Designing a nanobody against a PTS EIIA type-2 domain

The target is a PTS EIIA type-2 domain-containing protein from Planctomycetota.

Target sequence: MLLTDLLHPDCIEVPLVCKNKQDAIFQLIDTLAQKHNLTDAQQLKDAVWERENTRTTGMGFHIAIPHGKTSSCDKLIMGVGIPQEPLEFGSVDGKPVKLILLLISPADQTKEHIQVLSAVSRMLVIEDVREAFFHAKEKPEVYDLLVKYQPSD

Starting nanobody: EVQLVESGGGVVQPGRSLRLSCAASGFTFSDYVMHWVRQAPGKGLEWIGYIDEGGSTFYNPSLKSLVTISRDDSTNTLYLQMNSLRAEDTAIYYCAKNAERGEDDPPIFFIDYWGKGTLVTVSS

A model of the two together, with the target as the first chain:
Amino acid sequence: MLLTDLLHPDCIEVPLVCKNKQDAIFQLIDTLAQKHNLTDAQQLKDAVWERENTRTTGMGFHIAIPHGKTSSCDKLIMGVGIPQEPLEFGSVDGKPVKLILLLISPADQTKEHIQVLSAVSRMLVIEDVREAFFHAKEKPEVYDLLVKYQPSD
Amino acid sequence: EVQLVESGGGVVQPGRSLRLSCAASGFTFSDYVMHWVRQAPGKGLEWIGYIDEGGSTFYNPSLKSLVTISRDDSTNTLYLQMNSLRAEDTAIYYCAKNAERGEDDPPIFFIDYWGKGTLVTVSS
Repeated sequence: MLLTDLLHPDCIEVPLVCKNKQDAIFQLIDTLAQKHNLTDAQQLKDAVWERENTRTTGMGFHIAIPHGKTSSCDKLIMGVGIPQEPLEFGSVDGKPVKLILLLISPADQTKEHIQVLSAVSRMLVIEDVREAFFHAKEKPEVYDLLVKYQPSD
Repeated sequence: EVQLVESGGGVVQPGRSLRLSCAASGFTFSDYVMHWVRQAPGKGLEWIGYIDEGGSTFYNPSLKSLVTISRDDSTNTLYLQMNSLRAEDTAIYYCAKNAERGEDDPPIFFIDYWGKGTLVTVSS
């Protein structure tokens, strides 16, 4: 499964103009719900926010990977946001976030959910890859970086 | 209290090998993903690789041929074997602990504790 199979270019927000951590996550969820015609964006917001409040998904290195599972979607879908300004996220290393990668998965697809998050995480621990995403200015740049750096298997 | 203490650093000639150790305490070592990360002088952090709870490893592609990570759960020790060292491998090397994973979290990526590091200098 390629990450580009999960990400529609319209679900990329560059810049993501937001007030705080919750606003950033909720705007990305609204974008996903709009693009994928999801019937209950609030259920998605509740699921992702509940998971985020358990323990931050600000993984360090200026990256956050908010995620959630819901019965209201039938396939894995991804959103990407680059905040206009580095965003306080409560990350484990105490640093602000420069890239947000959001994953929403069907409740019955836990294996695929973990596989995608693992692929994203392995790609983004590479400094050169992170720096490339941090400097992207437009949606097509972000999409092309995903094509270039996504794990092929 | 979680503690990670690296050792084995020092001055080494180019082309030689070196093994670093990290003594871990204050948590159940065998339950956690462990990482090695390095920082060359004046540079950012460079992730080297991890070893998961079951002993499976994954490496930074640019370093994969040069490094091997292993763990000994009976002595709570993490190891980094480095071969064919070059001047650009001069860095402070950090042992790092992954946070506890939630049911739906990826198996890696939330480093919550870092060691103080051990300096490796590759110089003739």

All structures and binding changes here are computer predictions, not laboratory measurements.

What does E100->P + G102->L do in the nanobody's CDR3 loop?

Result: The modelled interaction gets stronger, and this variant becomes the current lead. P100 keeps the backbone hydrogen bond to target R55, while L102 packs against that arginine, which glycine only grazed. Added packing or a stiffer loop could explain the gain, but neither substitution is tested alone.

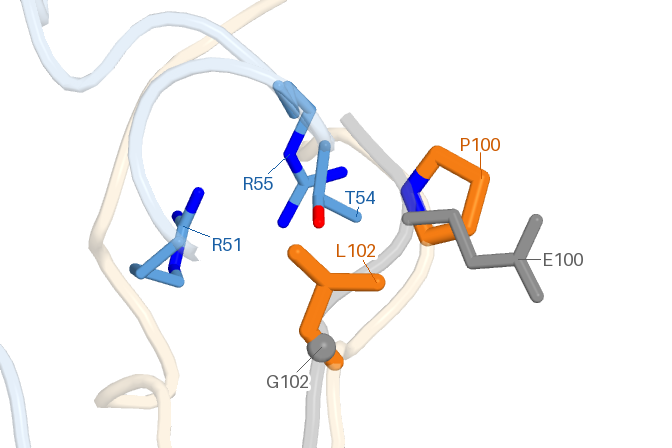
E100->P + G102->L near target R51, T54 and R55, with old side chains gray, new ones orange and target residues blue. Throughout, dashed lines are the polar contacts of just the one model drawn; only those that persist from model to model count as bonds in the text.

What about lengthening a CDR3 acid with D105->E?

Result: The substitution is predicted to be helpful and is kept. Glutamate retains the salt bridge to target R51 and the hydrogen bond to target H67, gives up the bridge to target R55, and now rests against H67. Its extra reach may let the loop resettle: nearby binder residues gain packing with target T110, I114 and I65, though they lose it with K69.

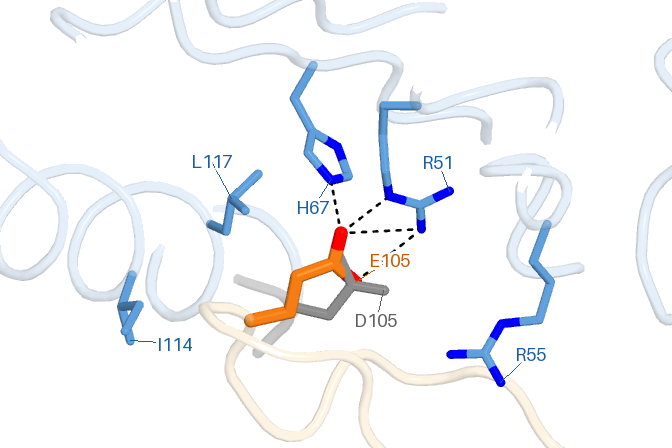
D105->E among target R51, R55, H67, I114 and L117.

Does adding a hydroxyl to CDR3 with A99->S matter?

Result: The variant underperforms in silico and is dropped. Alanine and serine both merely brush target R55, so the contacts do not explain the loss.

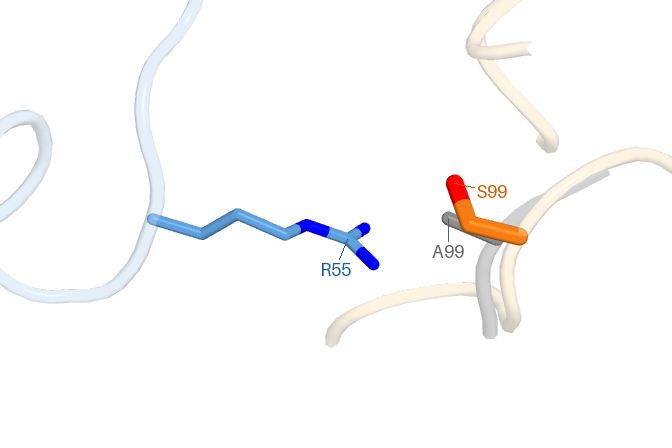
A99->S beside target R55.

How does I108->P fare, further along CDR3?

Result: The modelled interaction gets much weaker, so the current lead stands. Isoleucine lies against hydrophobic target residues M59 and I65, whereas proline finds no lasting contact. Its ring may also force an unsuitable backbone shape.

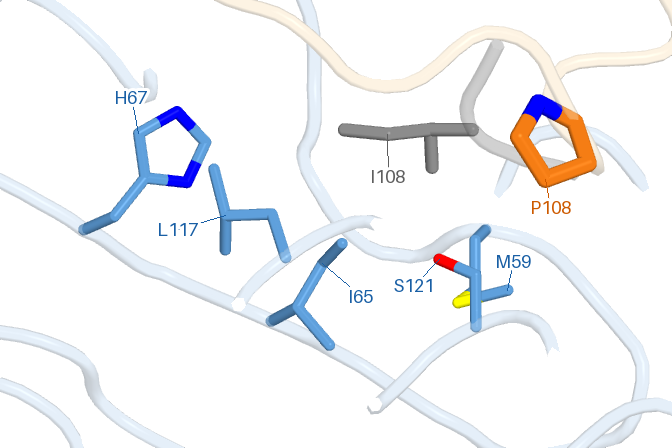
I108->P with target M59, I65, H67, L117 and S121.

What if A99->G removes a side chain altogether?

Result: This is predicted to be harmful, and alanine stays. The marginal contact with target R55 is unchanged. Since serine also loses here, alanine may support the loop's own shape.

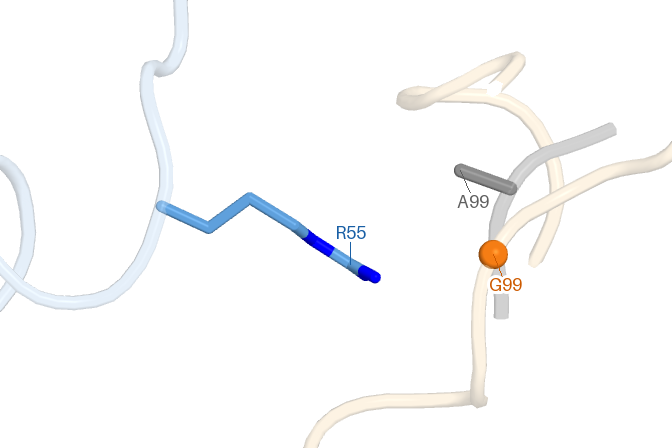
A99->G beside target R55.

What comes of adding bulk to CDR2 and CDR3 with Y50->W + I108->F?

Result: The pair outperforms the current lead in silico and replaces it. W50 gives up tyrosine's hydrogen bond to target R122 and only skims target S121. F108 leaves target M59, keeps I65, and reaches H67, L117 and S121. That broader coverage may outweigh the lost bond, though the credit cannot be divided.

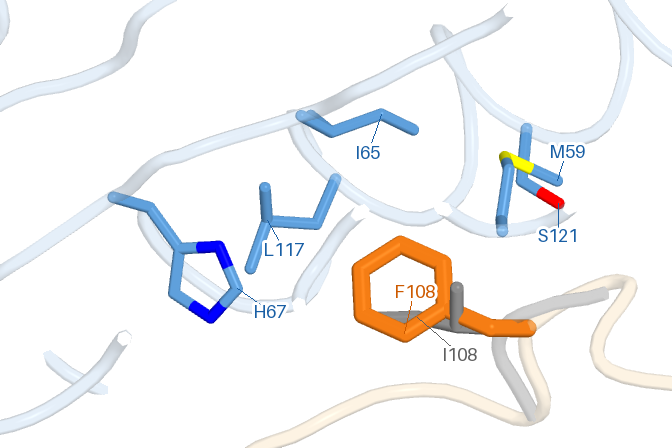
I108->F with target M59, I65, H67, L117 and S121.

How does the design respond to W50->Q + P106->M?

Result: It underperforms badly in silico, and both substitutions are discarded. In the current lead, W50 hardly meets the target, while P106 sits against target helix residues I114, L117 and S118. The variant yields no reliable binding arrangement, so its contacts cannot be read. Losing proline's compact fit is one possible cause.

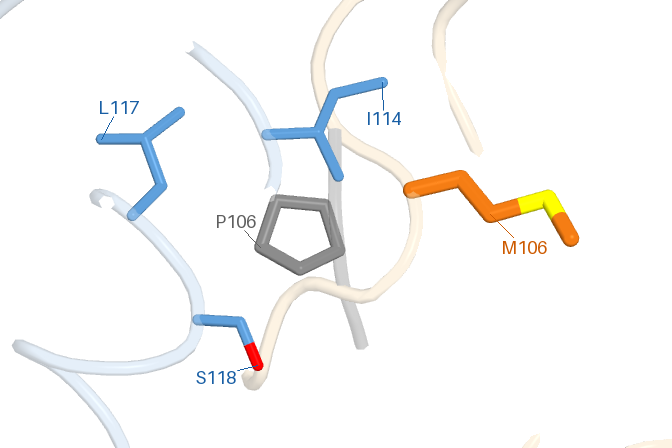
P106->M beside target I114, L117 and S118.

What happens when D104->G + F110->L trims two CDR3 side chains?

Result: The modelled interaction gets weaker, and the variant is set aside. Glycine cannot make the salt bridge from binder D104 to target K69, and only grazes target T110. L110 keeps target R55 and M59 and adds V92, but loses T57 and G58. Either the missing charge or the missing ring could be responsible.

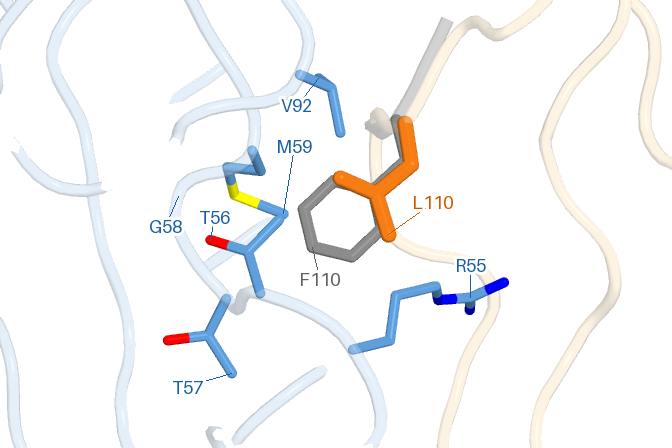
F110->L with target R55, T56, T57, G58, M59 and V92.

And if F58->E + F108->Y introduces polar groups?

Result: The pair is predicted to be very harmful and is not kept. In CDR2, E58 replaces packing against target R122 with a salt bridge. Y108 hydrogen-bonds to target S118 but abandons phenylalanine's contacts, and binder framework residues W47 and N60 lose target I126. The new polar bonds apparently do not repay the lost packing.

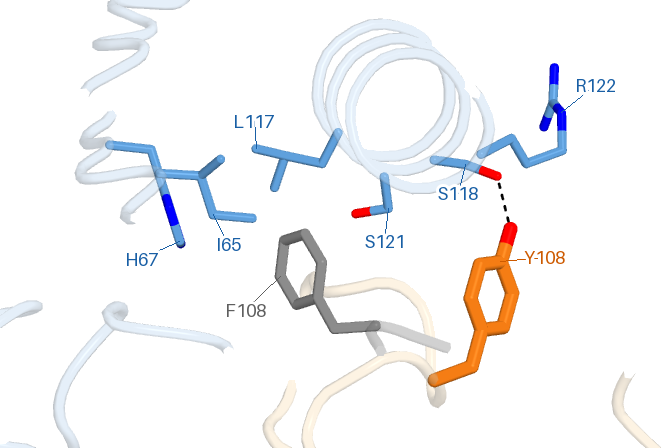
F108->Y with target I65, H67, L117, S118, S121 and R122.

What does F108->N do, exchanging a ring for a small amide?

Result: The modelled interaction gets much stronger, making this the current lead. N108 packs only against target M59, giving up I65, H67, L117 and S121. Meanwhile binder F109 gains target I63, and binder F110 shifts from target T57 to T56. Asparagine's own contacts hardly explain the gain, so it may work by letting its aromatic neighbors seat better.

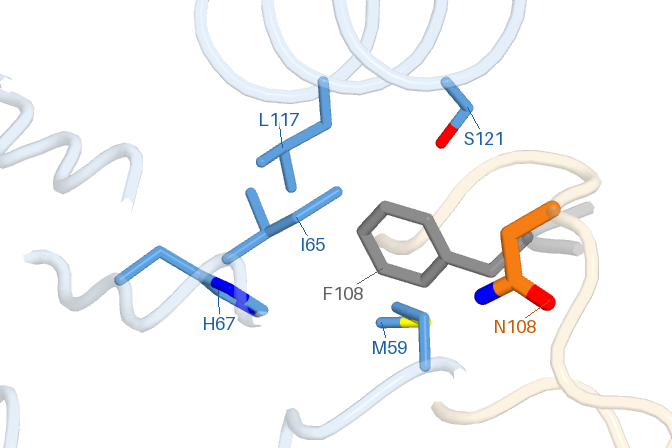
F108->N with target M59, I65, H67, L117 and S121.

How does W50->Y + F110->V compare, with the original CDR2 tyrosine restored?

Result: It underperforms by a wide margin in silico and is dropped. W50 now leans on target R122, which tyrosine scarcely reaches. V110 holds target M59 and V92 but not R55 or T56, and binder N108 and F109 both lose M59. Valine may be too short for this patch, although its effect is not isolated.

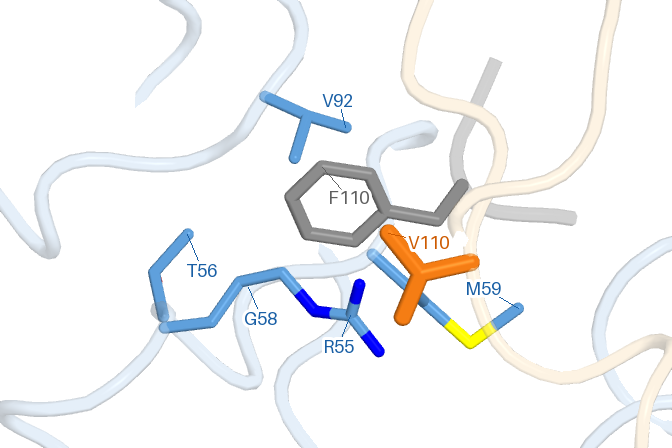
F110->V with target R55, T56, G58, M59 and V92.

What follows from F109->T in CDR3?

Result: A much weaker modelled interaction follows, so F109 stays. Its ring spans target M59, F61, I63, S121, L124 and V125, of which threonine keeps only S121. Binder contacts with target R122 and I126 also fall away, suggesting that filling this largely hydrophobic pocket anchors the wider interface.

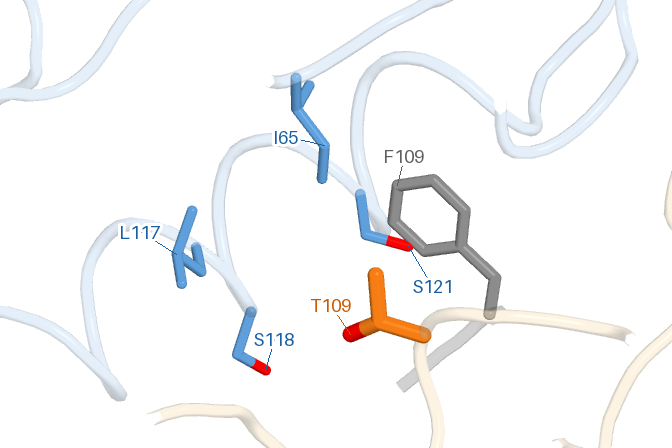
F109->T, with the old binder overlaid on the new pose, near target I65, L117, S118 and S121.

Where does F110->H + D112->T leave the design?

Result: The pair is predicted to be harmless but no improvement, so the current lead remains. Histidine preserves phenylalanine's contacts with target R55, T56, M59 and V92, while T112 packs against V92, which aspartate only brushed. A flat ring may be what position 110 needs.

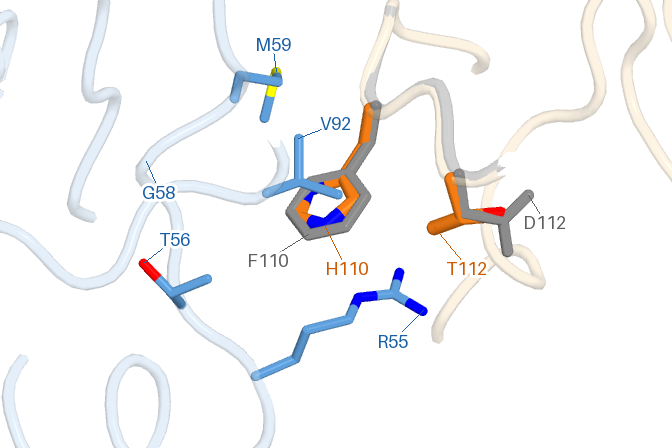
F110->H + D112->T with target R55, T56, G58, M59 and V92.

What is the effect of P106->Y + N108->L?

Result: The variant underperforms heavily in silico and is discarded. Y106 keeps target I114 and S118 but loses L117, and L108 meets target S118 instead of M59. Binder F110 also lets go of target R55 and T56, so either substitution may be displacing the loop.

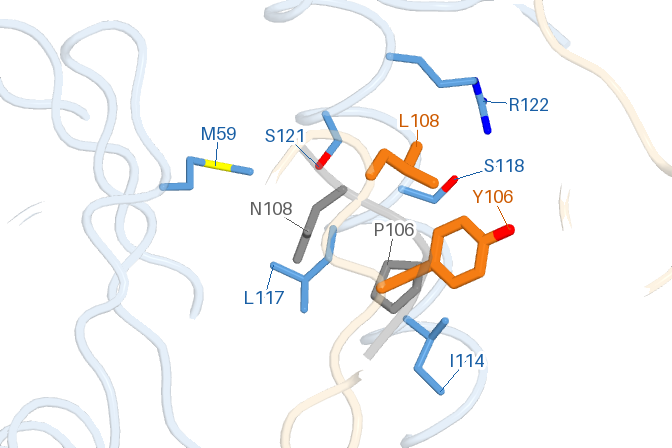
P106->Y + N108->L with target M59, I114, L117, S118, S121 and R122.

Does N108->D, similar in shape but charged, make a difference?

Result: It is predicted to be very harmful, and asparagine is retained. Aspartate loses target M59 and finds no stable partner, while binder W47, W50 and F109 lose target I126, R122 and F61, respectively. A charge is probably costly beside this nonpolar surface.

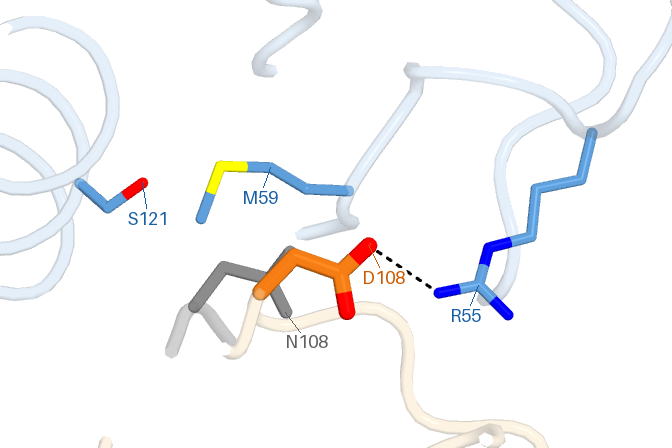
N108->D with target R55, M59 and S121.

What about moving a side-chain branch in CDR3 with I111->L?

Result: The modelled interaction is essentially unchanged, and the substitution is not adopted. Isoleucine only skims target V92, whereas leucine rests on target F61. An added contact need not bring a predicted gain.

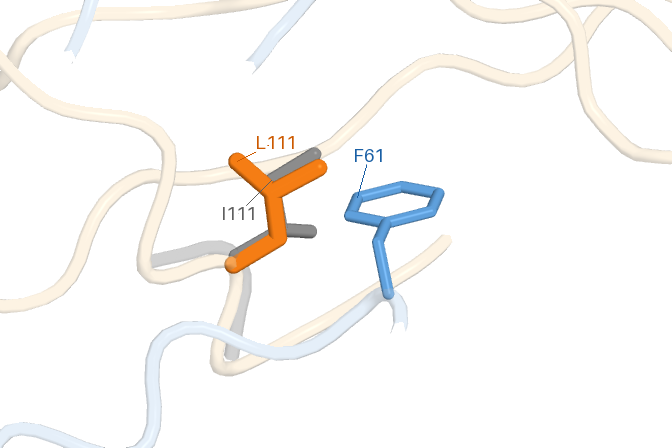
I111->L beside target F61.

The best design overall carries Y50->W + E100->P + G102->L + D105->E + I108->N, and it far outperforms the starting nanobody in silico, with a confidently predicted interface.

Final sequence: EVQLVESGGGVVQPGRSLRLSCAASGFTFSDYVMHWVRQAPGKGLEWIGWIDEGGSTFYNPSLKSLVTISRDDSTNTLYLQMNSLRAEDTAIYYCAKNAPRLEDEPPNFFIDYWGKGTLVTVSS

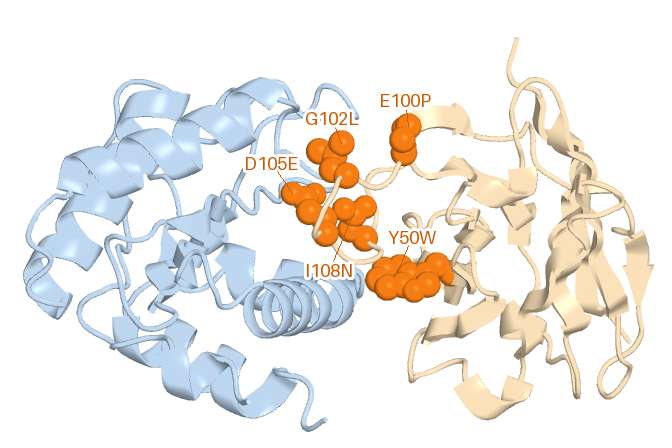
The whole final complex, with the target pale blue, the binder pale orange and side chains that differ from the start as orange spheres.

The predictions favor a binder whose CDR3 carries the interface. They call for a large hydrophobic ring at 109, in the pocket around target M59, F61, I63 and V125, and a small neutral amide at 108. Paired substitutions suggest a flat ring at 110, either phenylalanine or histidine, and a compact proline at 106 against the target helix.

Around this core, the predictions favor glutamate at 105 for target R51 and H67, alanine at 99, P100 together with L102 at target R55, and possibly an acid at 104 for target K69. Binder W50 and F58 cover target R122, while framework residues rest on target F61, V125 and I126.

The clearest things to avoid are proline or aspartate at 108, threonine at 109, and serine or glycine at 99. Larger residues at 106, aliphatic ones at 110, and trading aromatic packing for polar bonds also look unfavorable in the models, though each appears only in combined substitutions.